# A nanobody against a bacterial nucleotidyl transferase domain protein

The target is a bacterial polymerase nucleotidyl transferase domain-containing protein, or possibly one domain of it.

Target sequence: MVDESIVTVVRQYLQTLVERGIPVRYGVIFGSQASGHPNTWSDIDLLVVSPRFDYERRREDVNLLWHIAARTDSRIEPIAVGQRQFEEDDSSAIIEIARREGQKIPLAD

Starting nanobody, numbered sequentially rather than by an antibody scheme: QVQLVESGGALVQPGGSLRLSCAASGFIPDFVKSRWYRQAPGKEREWVAGIIIIVDDIKYEDSVKGRFTISRDDARNTVYLQMNSLKPEDTAVYYCAKIYVDDRGERYKYWGQGTQVTVSS

The two are predicted to dock like this:
């Protein structure tokens, strides 16, 4: 179970991405925050799930994800993932781990 | 295949200085982030300093702020950590990590083998 303070900063990050024009459906926290023993400096591994990333994945979108991470909480290490890709792609170990062990973070409770 | 090699670790007296290097070699992608970590005996690895390359944002852990400076030389694919006013509590193995994100959005994290810094009389 992911610590509530981590969930809070991630939700803020995702909301900021939406405000900046990325149509985010939800995030998925995975890695040590979700299934391990995180410490104060552990990275926040995050899938940013959006249907846009099924159709176009531009370098400026990737740059924006990292730009906003730096301004929100620099522990956030985002990965752009398509919504269909998250649901159906079985070729990525990271996505399989996130499906199995990750915590989905909706934009609103 | 990317390789990261740290160098510059040494034994120094308190108050001394060292400069650590993290050189990347092999097929070198456009990294999005570089970080320095350290791990003292019996402790967990902790973050020390980092650069988010695409926004040129540099951050430091509070206990090293003002004493350590991170910098880079893009032509040599090298990130540096200048450590001044060293204290015994800075004794640790220092690690470099770098993050690359490919065109599909896949994230890759690379680590060096570490370089030992020892601060004692």
């Amino acid at each position: 179970m992911v610590d509530e303070s981590i969930v809070t900063v991630v939700r803020q990050y995702l909301q900021t991405l939406v405000e900046r024009g990325i149509p985010v459906r939800y995030g998925v926290i995975f890695g040590s925050q979700a299934s391990g023993h995180p410490n104060t400096w552990s990275d926040i591994d995050l899938l940013v799930v959006s249907p846009r990333f099924d159709y176009e994945r531009r370098r400026e979108d990737v740059n924006l994800l990292w730009h906003i991470a730096a301004r929100t909480d620099s522990r956030i290490e985002p990965i752009a993932v398509g919504q269909r890709q998250f649901e159906e792609d079985d070729s990525s170990a990271i996505i399989e781990i996130a499906r199995r062990e990750g915590q989905k973070i909706p934009l609103a409770d | 295949q990317v390789q990261l090699v740290e160098s510059g670790g040494a034994l120094v007296q308190p108050g001394g200085s060292l400069r650590l290097s993290c050189a990347a070699s092999g097929f070198i992608p456009d990294f999005v982030k570089s970080r320095w970590y350290r791990q003292a005996p019996g402790k967990e690895r902790e973050w020390v300093a980092g650069i988010i390359i695409i926004v040129d944002d540099i951050k430091y852990e509070d206990s090293v702020k003002g004493r350590f400076t991170i910098s880079r030389d893009d032509a040599r694919n090298t990130v540096y950590l200048q450590m001044n006013s060293l204290k015994p509590e800075d004794t640790a193995v220092y690690y470099c990590a770098k993050i690359y994100v490919d065109d599909r959005g896949e994230r890759y994290k690379y680590w060096g083998q570490g370089t030992q810094v020892t601060v004692s009389s």

All structures and binding effects described here come from computation, not from measurement.

## The CDR2 and CDR3 loops

With p.Ile54His and p.Gly105Arg in the binder, predicted binding is weaker than for the parent sequence, meaning the best design so far, which is replaced only when a variant improves on it. In the parent, Ile54 of CDR2 rests against target Asn63 and Trp66, while Gly105 of CDR3 grazes target Arg57, Ile79 and Ala80. The variant cannot be placed reliably, so its contacts offer no explanation.

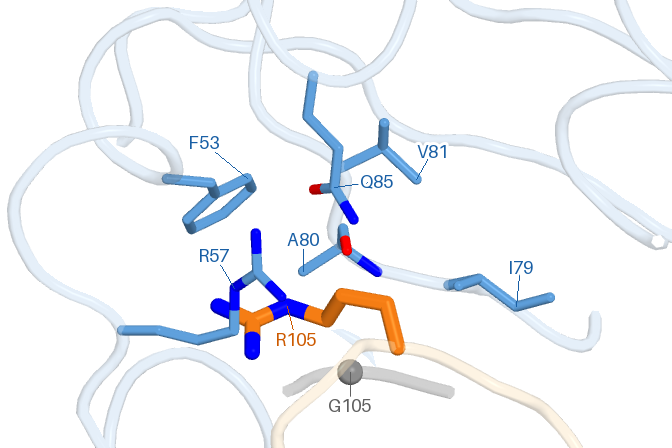
Mutation p.Gly105Arg, overlaid on the parent's pose, with the old residue in gray, the new in orange, and target residues including Phe53, Arg57 and Ala80 in blue. The close-ups each come from a single predicted structure, whose polar contacts are dashed; some don't hold up in repeat predictions, and the text doesn't count them.

Against the target, the p.Val101Gln and p.Lys109Asn variant is predicted to perform on par with the parent sequence, which is retained. Binder Val101 lies against target Val62 and Trp66 and makes a backbone hydrogen bond to target Arg59; glutamine instead hydrogen-bonds to target Trp66 and the Pro78 backbone. Binder Asn109 gives up the lysine's salt bridges to target Asp43 and Glu77. Either the new bonds compensate, or those bridges contribute little.

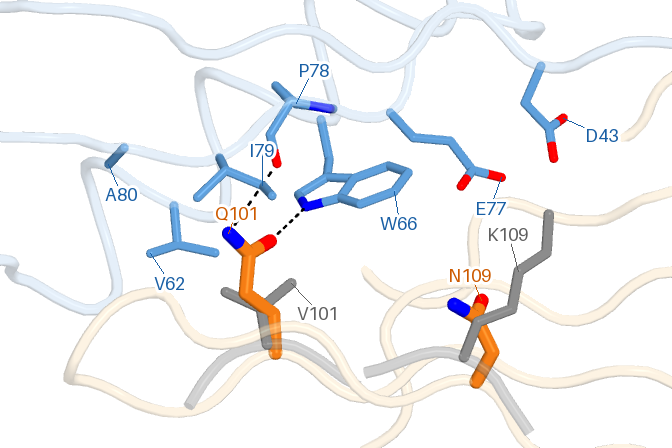
Mutations p.Val101Gln and p.Lys109Asn with target Asp43, Val62, Trp66, Glu77 and Pro78.

If p.Asp57Lys and p.Ile99His are tested together, they should come out behind the parent sequence. Binder Asp57 only brushes target Ala70, whereas binder Ile99 sits against target Trp66 and Glu77. A polar ring may suit that spot less well than isoleucine, but the variant's placement is uncertain and either mutation could be responsible.

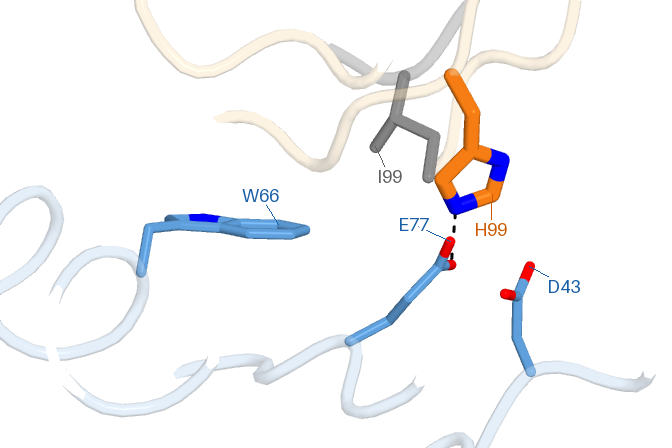
Mutation p.Ile99His beside target Asp43, Trp66 and Glu77.

With p.Gly105Lys and p.Arg107His in place, modelled binding is weaker than for the parent sequence. Arg107 of CDR3 forms salt bridges with target Asp45 and Glu77, hydrogen-bonds to the latter's backbone and leans on target Ile79. Histidine is shorter and mostly uncharged, so it is unlikely to keep the bridges, although no dependable model shows what it does.

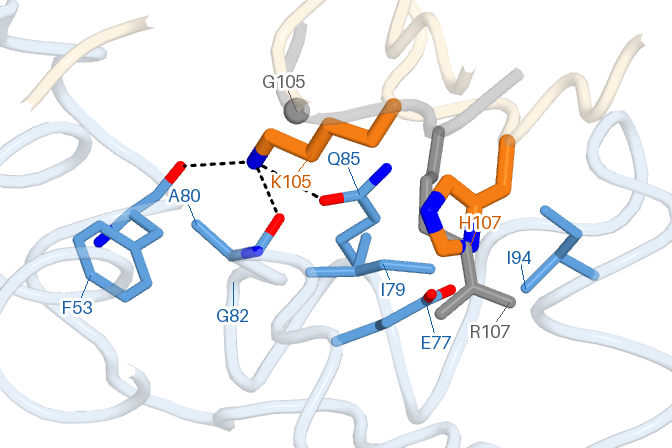
Mutations p.Arg107His and p.Gly105Lys near target Phe53, Glu77, Ile79 and Ala80.

Against the target, the p.Ile52Thr and p.Gly105Arg variant is computed to match the parent sequence and is not kept. Binder residue 52 moves its contact from target Ala70 to Trp66. The new arginine reaches target Phe53 and Ala80, hydrogen-bonding to their backbones and to target Gln85, while binder Lys33 loses its salt bridge to target Glu77. The added contacts bring no net gain.

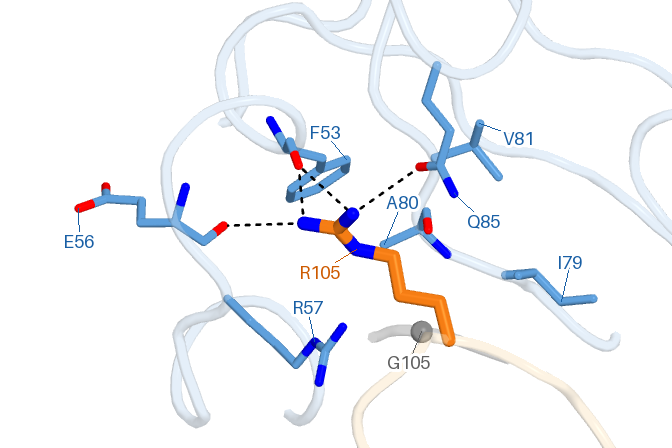
Mutation p.Gly105Arg among target Phe53, Arg57, Ala80 and Gln85.

## Around target Trp66 and Glu77

If p.Ile99Thr and p.Glu106Leu are tested, they should come out level with the parent sequence, which stays unchanged. The smaller binder Thr99 still touches target Trp66 but no longer Glu77, and binder Leu106 lacks the glutamate's hydrogen bond to target Ser92. Both lost contacts appear dispensable in this setting.

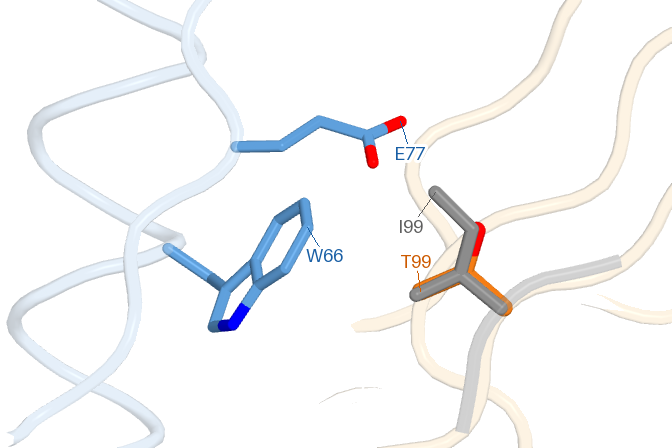
Mutation p.Ile99Thr next to target Trp66 and Glu77.

With p.Ile52Arg and p.Arg107Lys in place, binding is expected to be weaker than for the parent sequence. The first puts a long, charged side chain where isoleucine meets target Ala70. The second keeps the charge facing target Asp45 and Glu77 but removes arginine's flat hydrogen-bonding group. Without a trustworthy model of the complex, the cause remains open.

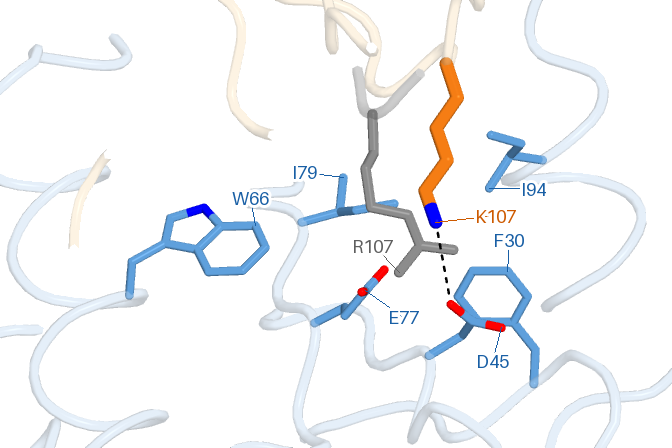
Mutation p.Arg107Lys with target Asp45, Trp66, Glu77 and Ile79.

Against the target, the p.Val32Phe and p.Arg107Asn variant performs about as well as the parent sequence in the prediction and is set aside. In CDR1, Val32 touches only target Trp66, while phenylalanine also reaches target Arg59 and Val62. Binder Asn107 loses the arginine's salt bridges but stays against target Ile79 and hydrogen-bonds to the target's Pro78 backbone. Broader aromatic packing may offset the lost charge pairing.

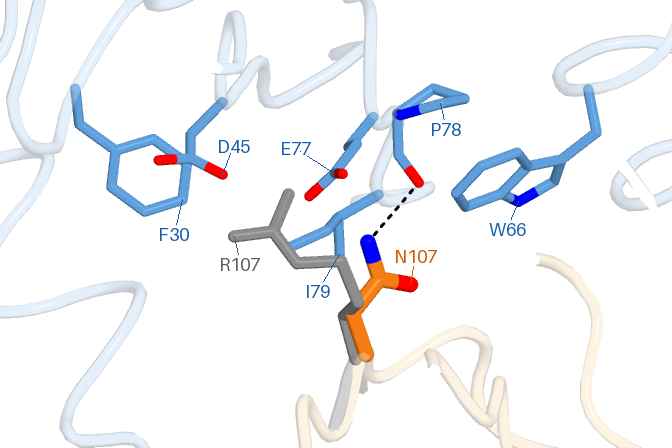
Mutation p.Arg107Asn with target Asp45, Glu77, Pro78 and Ile79.

If p.Lys33Ala and p.Ile53Val are tested, they should come out ahead of the parent sequence, and both are carried forward. Ala33 of CDR1 still touches target Trp66 but gives up the lysine's bonds to target Glu77 and the Ser74 backbone. Binder residue 53 makes no lasting contact in either form.

Elsewhere, binder Asp30 gains a salt bridge to target Arg59, and binder Tyr37 and Lys59 gain hydrogen bonds to target Asp43 and the Ala70 backbone, respectively. Binder Arg35, Trp47 and Val101 lose their respective contacts with target Asp43, Trp41 and Trp66. The benefit may come from a resettling of the interface, and neither mutation can take sole credit.

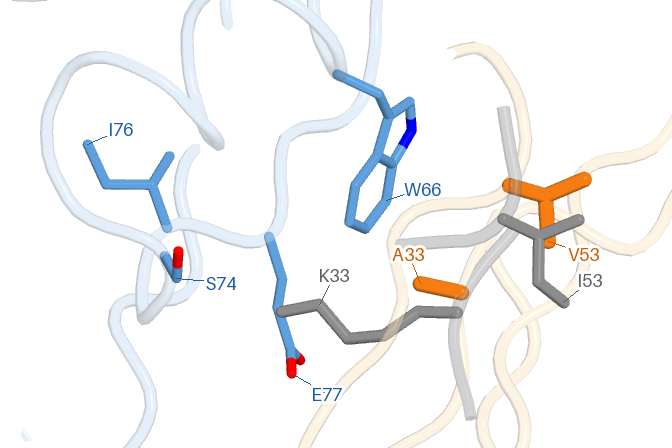
Mutations p.Lys33Ala and p.Ile53Val with target Trp66, Ser74, Ile76 and Glu77.

## The loops at target Asp43 and Ser74

With p.Lys59Met and p.Lys109Arg in place, predicted binding is far weaker than for the new parent sequence. Binder Lys59 hydrogen-bonds to target Ser74 and the Ala70 backbone, which a methionine side chain cannot mimic. Binder Lys109 pairs with target Asp43 and Glu77, and arginine preserves that charge in a bulkier shape. The variant has no reliable placement, leaving the size of the loss unexplained.

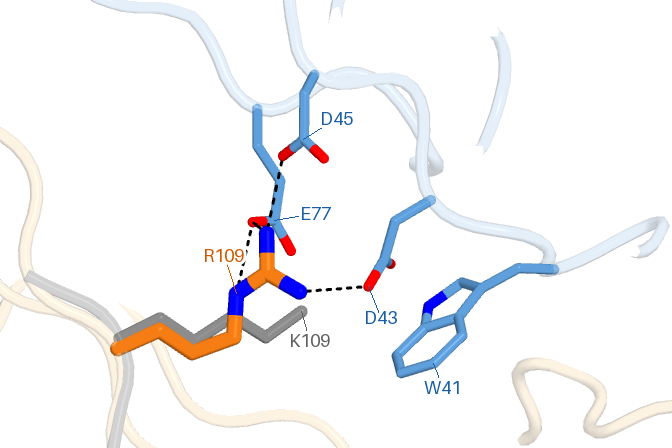
Mutation p.Lys109Arg near target Trp41, Asp43, Asp45 and Glu77.

Against the target, the p.Ala33Trp and p.Arg104Trp variant is predicted to perform worse than the parent sequence. Binder Trp33 touches target Ser74 as well as Trp66, and binder residue 104 keeps its backbone hydrogen bond to target Arg57. Several contacts of the starting design return, but binder Asp30, Ile52 and Asp57 lose their respective contacts with target Arg59, Trp66 and Ala70. Bulk at binder position 33 may partly reverse the earlier resettling.

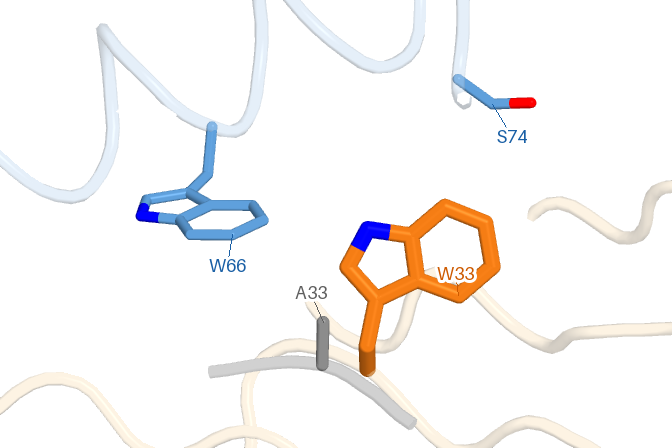
Mutation p.Ala33Trp beside target Trp66 and Ser74.

If p.Phe31Trp and p.Arg35Gly are tested, they should come out far behind the parent sequence. In CDR1, Phe31 only skims target Arg59, and tryptophan finds no stable partner. Binder Arg35 hydrogen-bonds to the target's Ser74 backbone and pairs with target Glu77; glycine does neither. The bridge from binder Asp30 to target Arg59 also disappears. Losing the arginine seems the likelier cause.

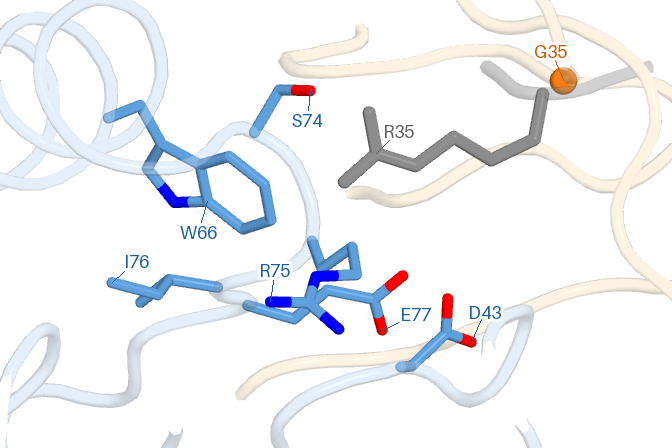
Mutation p.Arg35Gly with target Asp43, Ser74 and Glu77.

With p.Arg35Glu and p.Ile54Val in place, computed binding is much weaker than for the parent sequence. Glutamate puts a negative charge where the arginine pairs with target Glu77, and valine shortens the side chain lying against target Asn63 and Trp66. Charge repulsion is plausible, but the modelled complex is too uncertain to confirm it.

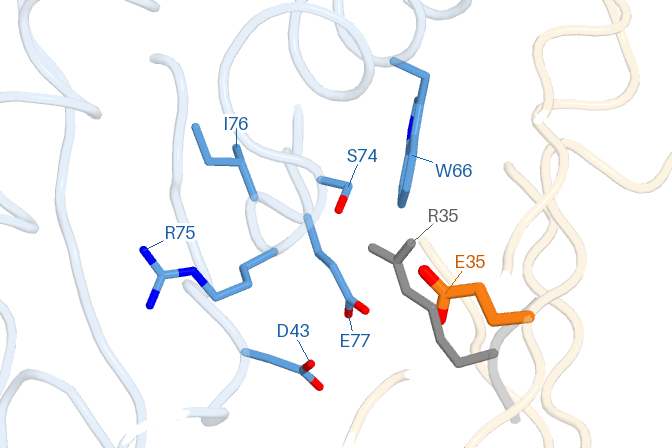
Mutation p.Arg35Glu with target Asp43, Ser74, Arg75 and Glu77.

## The helical face from target Arg59 to Ala70

Against the target, the p.Val32Tyr and p.Gly105Tyr variant is predicted to perform better than the parent sequence and takes its place. Where valine touches only target Trp66, binder Tyr32 also covers target Val62 and Asn63 and hydrogen-bonds to target Arg59 and Asn63. A ring with a polar tip seems well suited to this mixed surface. Binder Tyr105 spreads over target Arg57, Arg58, Arg59 and Val62, where glycine offers little, while binder Lys59 and Arg104 lose hydrogen bonds. This comparison cannot separate the effects of the tyrosines.

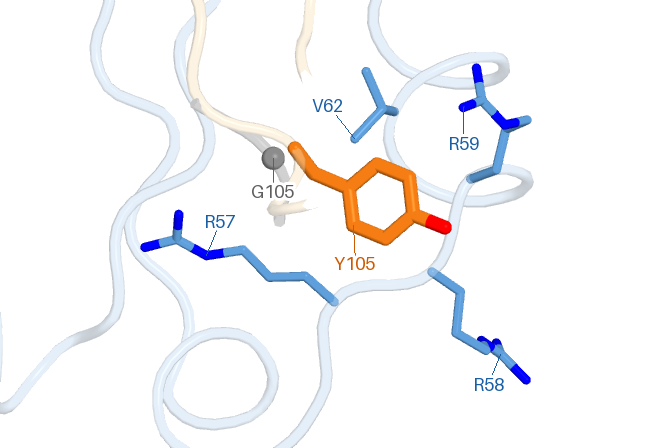
Mutation p.Gly105Tyr with target Arg57, Arg58, Arg59 and Val62, the earlier binder overlaid on the variant's pose.

If p.Tyr32Lys and p.Ile52Val are tested, they should fall far behind the parent sequence. Binder Lys32 keeps a hydrogen bond to target Asn63 and contact with target Trp66, but loses the ring's wider coverage and brings a positive charge close to target Arg59. Binder Val52 still meets target Trp66 and Ala70 but no longer Ser74. Repulsion and reduced packing probably both contribute.

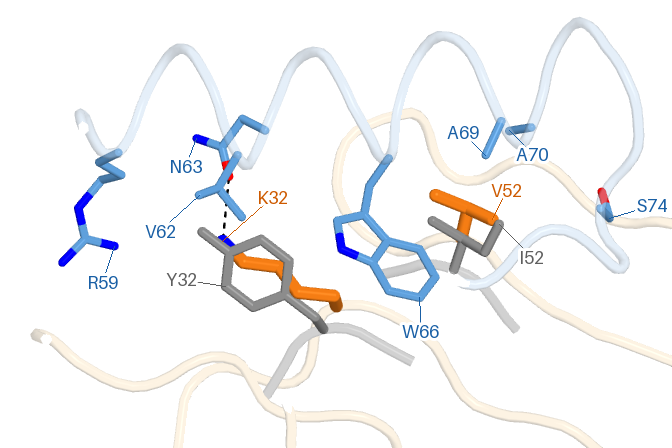
Mutations p.Tyr32Lys and p.Ile52Val with target Arg59, Asn63, Trp66, Ala70 and Ser74.

With p.Asp57Ile and p.Arg104Lys in place, binding is expected to be weaker than for the parent sequence. In CDR2, Ile57 stays against target Ala70 but lacks the aspartate's hydrogen bond to target Ser74. In CDR3, Lys104 loses the arginine's glancing contact with target Arg57. The missing hydrogen bond may be the greater cost.

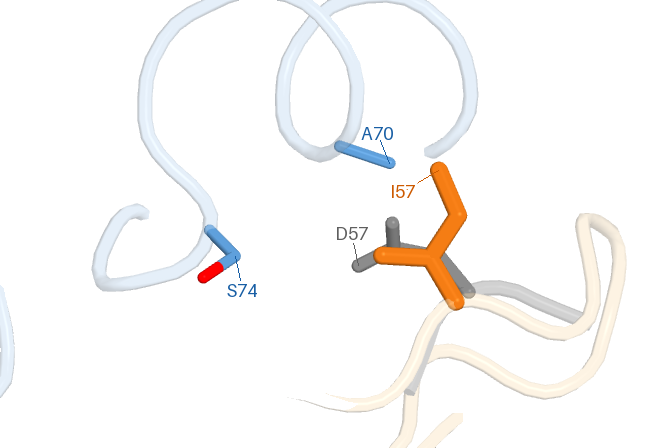
Mutation p.Asp57Ile beside target Ala70 and Ser74.

Against the target, the p.Arg35Gly and p.Ile52Leu variant is modelled as performing far worse than the parent sequence. Glycine again removes the bonds to target Glu77 and the Ser74 backbone. Binder Leu52 keeps contact with target Trp66 and Ala70 but not Ser74, and binder Ala33, Asp57 and Val101 lose packing contacts. A large loss recurring with a different companion mutation points to binder Arg35 as an anchor.

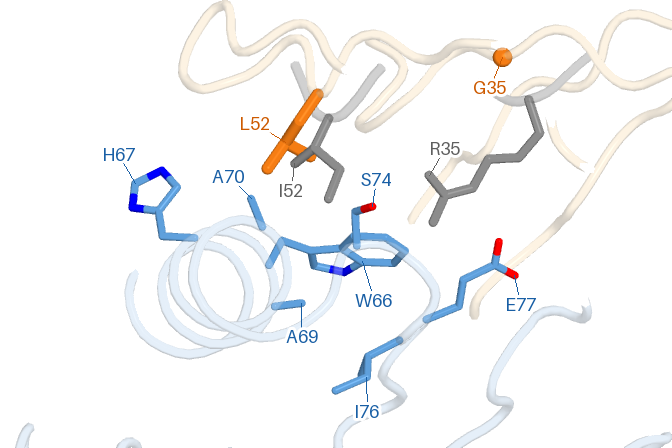
Mutations p.Ile52Leu and p.Arg35Gly with target Trp66, Ala70, Ser74 and Glu77.

If p.Tyr32Met and p.Ile99Thr are tested, they should trail the parent sequence. Binder Met32 touches only target Trp66 and makes none of the tyrosine's hydrogen bonds, while binder Thr99 again loses contact with target Glu77. Since p.Ile99Thr is tolerated in an earlier variant, removing the tyrosine is the more probable cause.

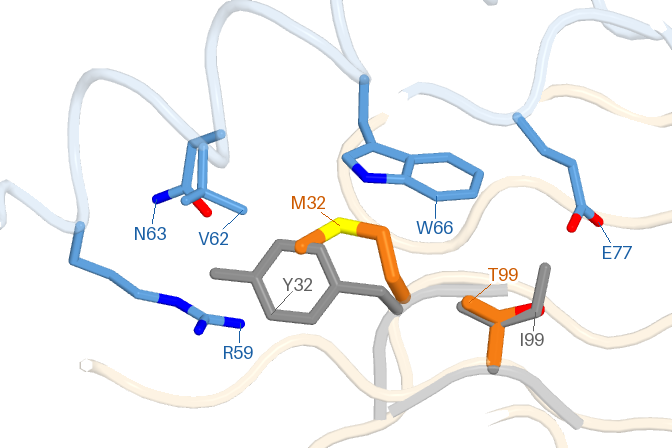
Mutations p.Tyr32Met and p.Ile99Thr with target Arg59, Asn63, Trp66 and Glu77.

With p.Ile28Thr and p.Tyr105Gly in place, predicted binding is stronger than for the parent sequence, and both mutations are kept. Residue 28 of CDR1 has no persistent target contact before or after. Restoring binder Gly105 trades broad packing for a light touch on target Arg57 and Val62, while binder Tyr32 gains packing against target Arg59. These contacts do not readily explain the improvement, but the result suggests that the earlier gain owes more to binder Tyr32 than to Tyr105.

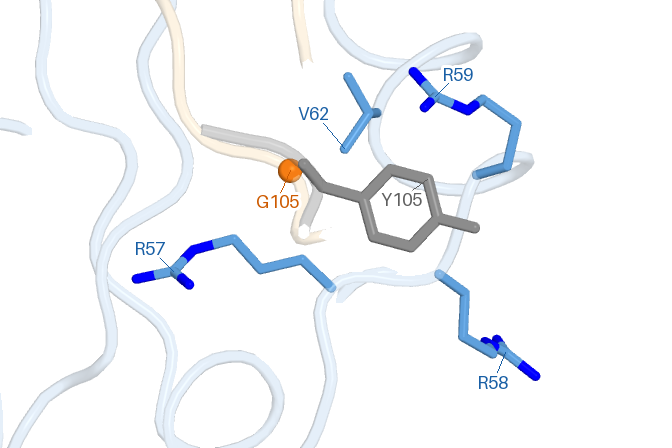
Mutation p.Tyr105Gly with target Arg57, Arg58, Arg59 and Val62.

## The interface as a whole

The best design carries p.Ile28Thr, p.Val32Tyr, p.Lys33Ala and p.Ile53Val. It is predicted to perform far better than the starting nanobody, and its interface is modelled with confidence.

Final sequence: QVQLVESGGALVQPGGSLRLSCAASGFTPDFYASRWYRQAPGKEREWVAGIIVIVDDIKYEDSVKGRFTISRDDARNTVYLQMNSLKPEDTAVYYCAKIYVDDRGERYKYWGQGTQVTVSS

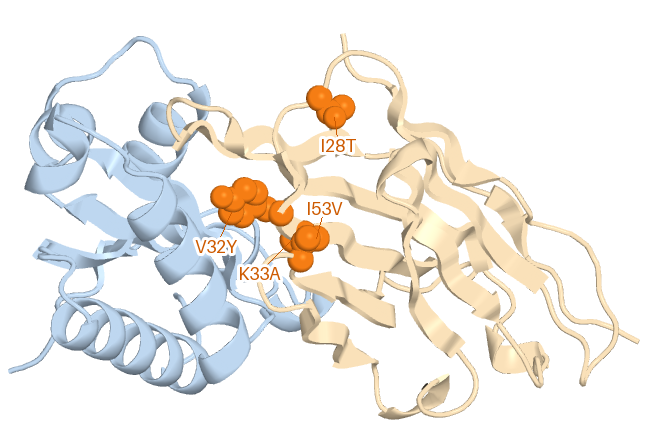
The whole final complex, with the target in pale blue, the binder in pale orange and side chains that differ from the start as orange spheres.

The predictions favor a binder that covers the helix around target Trp66 with mostly nonpolar side chains. Binder position 32 does best with tyrosine, which combines packing with hydrogen bonds to target Arg59 and Asn63. A small residue appears preferable at binder position 33, and the aliphatic binder residues Ile52, Ile54, Val55, Ile99 and Val101 complete the surface.

Around this core, the predictions favor complementary charges. Binder Arg35, which holds target Glu77 and the Ser74 backbone, has the strongest support: every variant replacing it fares far worse, though each carries a second mutation. Binder Arg107 and Lys109 also face the acidic patch of target Asp43, Asp45 and Glu77, yet each can become asparagine without net loss alongside another mutation. Binder Asp30 and Glu106 pair with target Arg59 and Arg57, respectively.

The predictions argue against removing or reversing the charge at binder position 35 and against placing a positive charge beside target Arg59. More tentatively, they disfavor bulk at binder position 33 and nonpolar replacements at binder positions 57 and 59. Extra contacts alone are a poor guide, since large side chains at binder position 105 can touch more of the target yet show no clear advantage over glycine.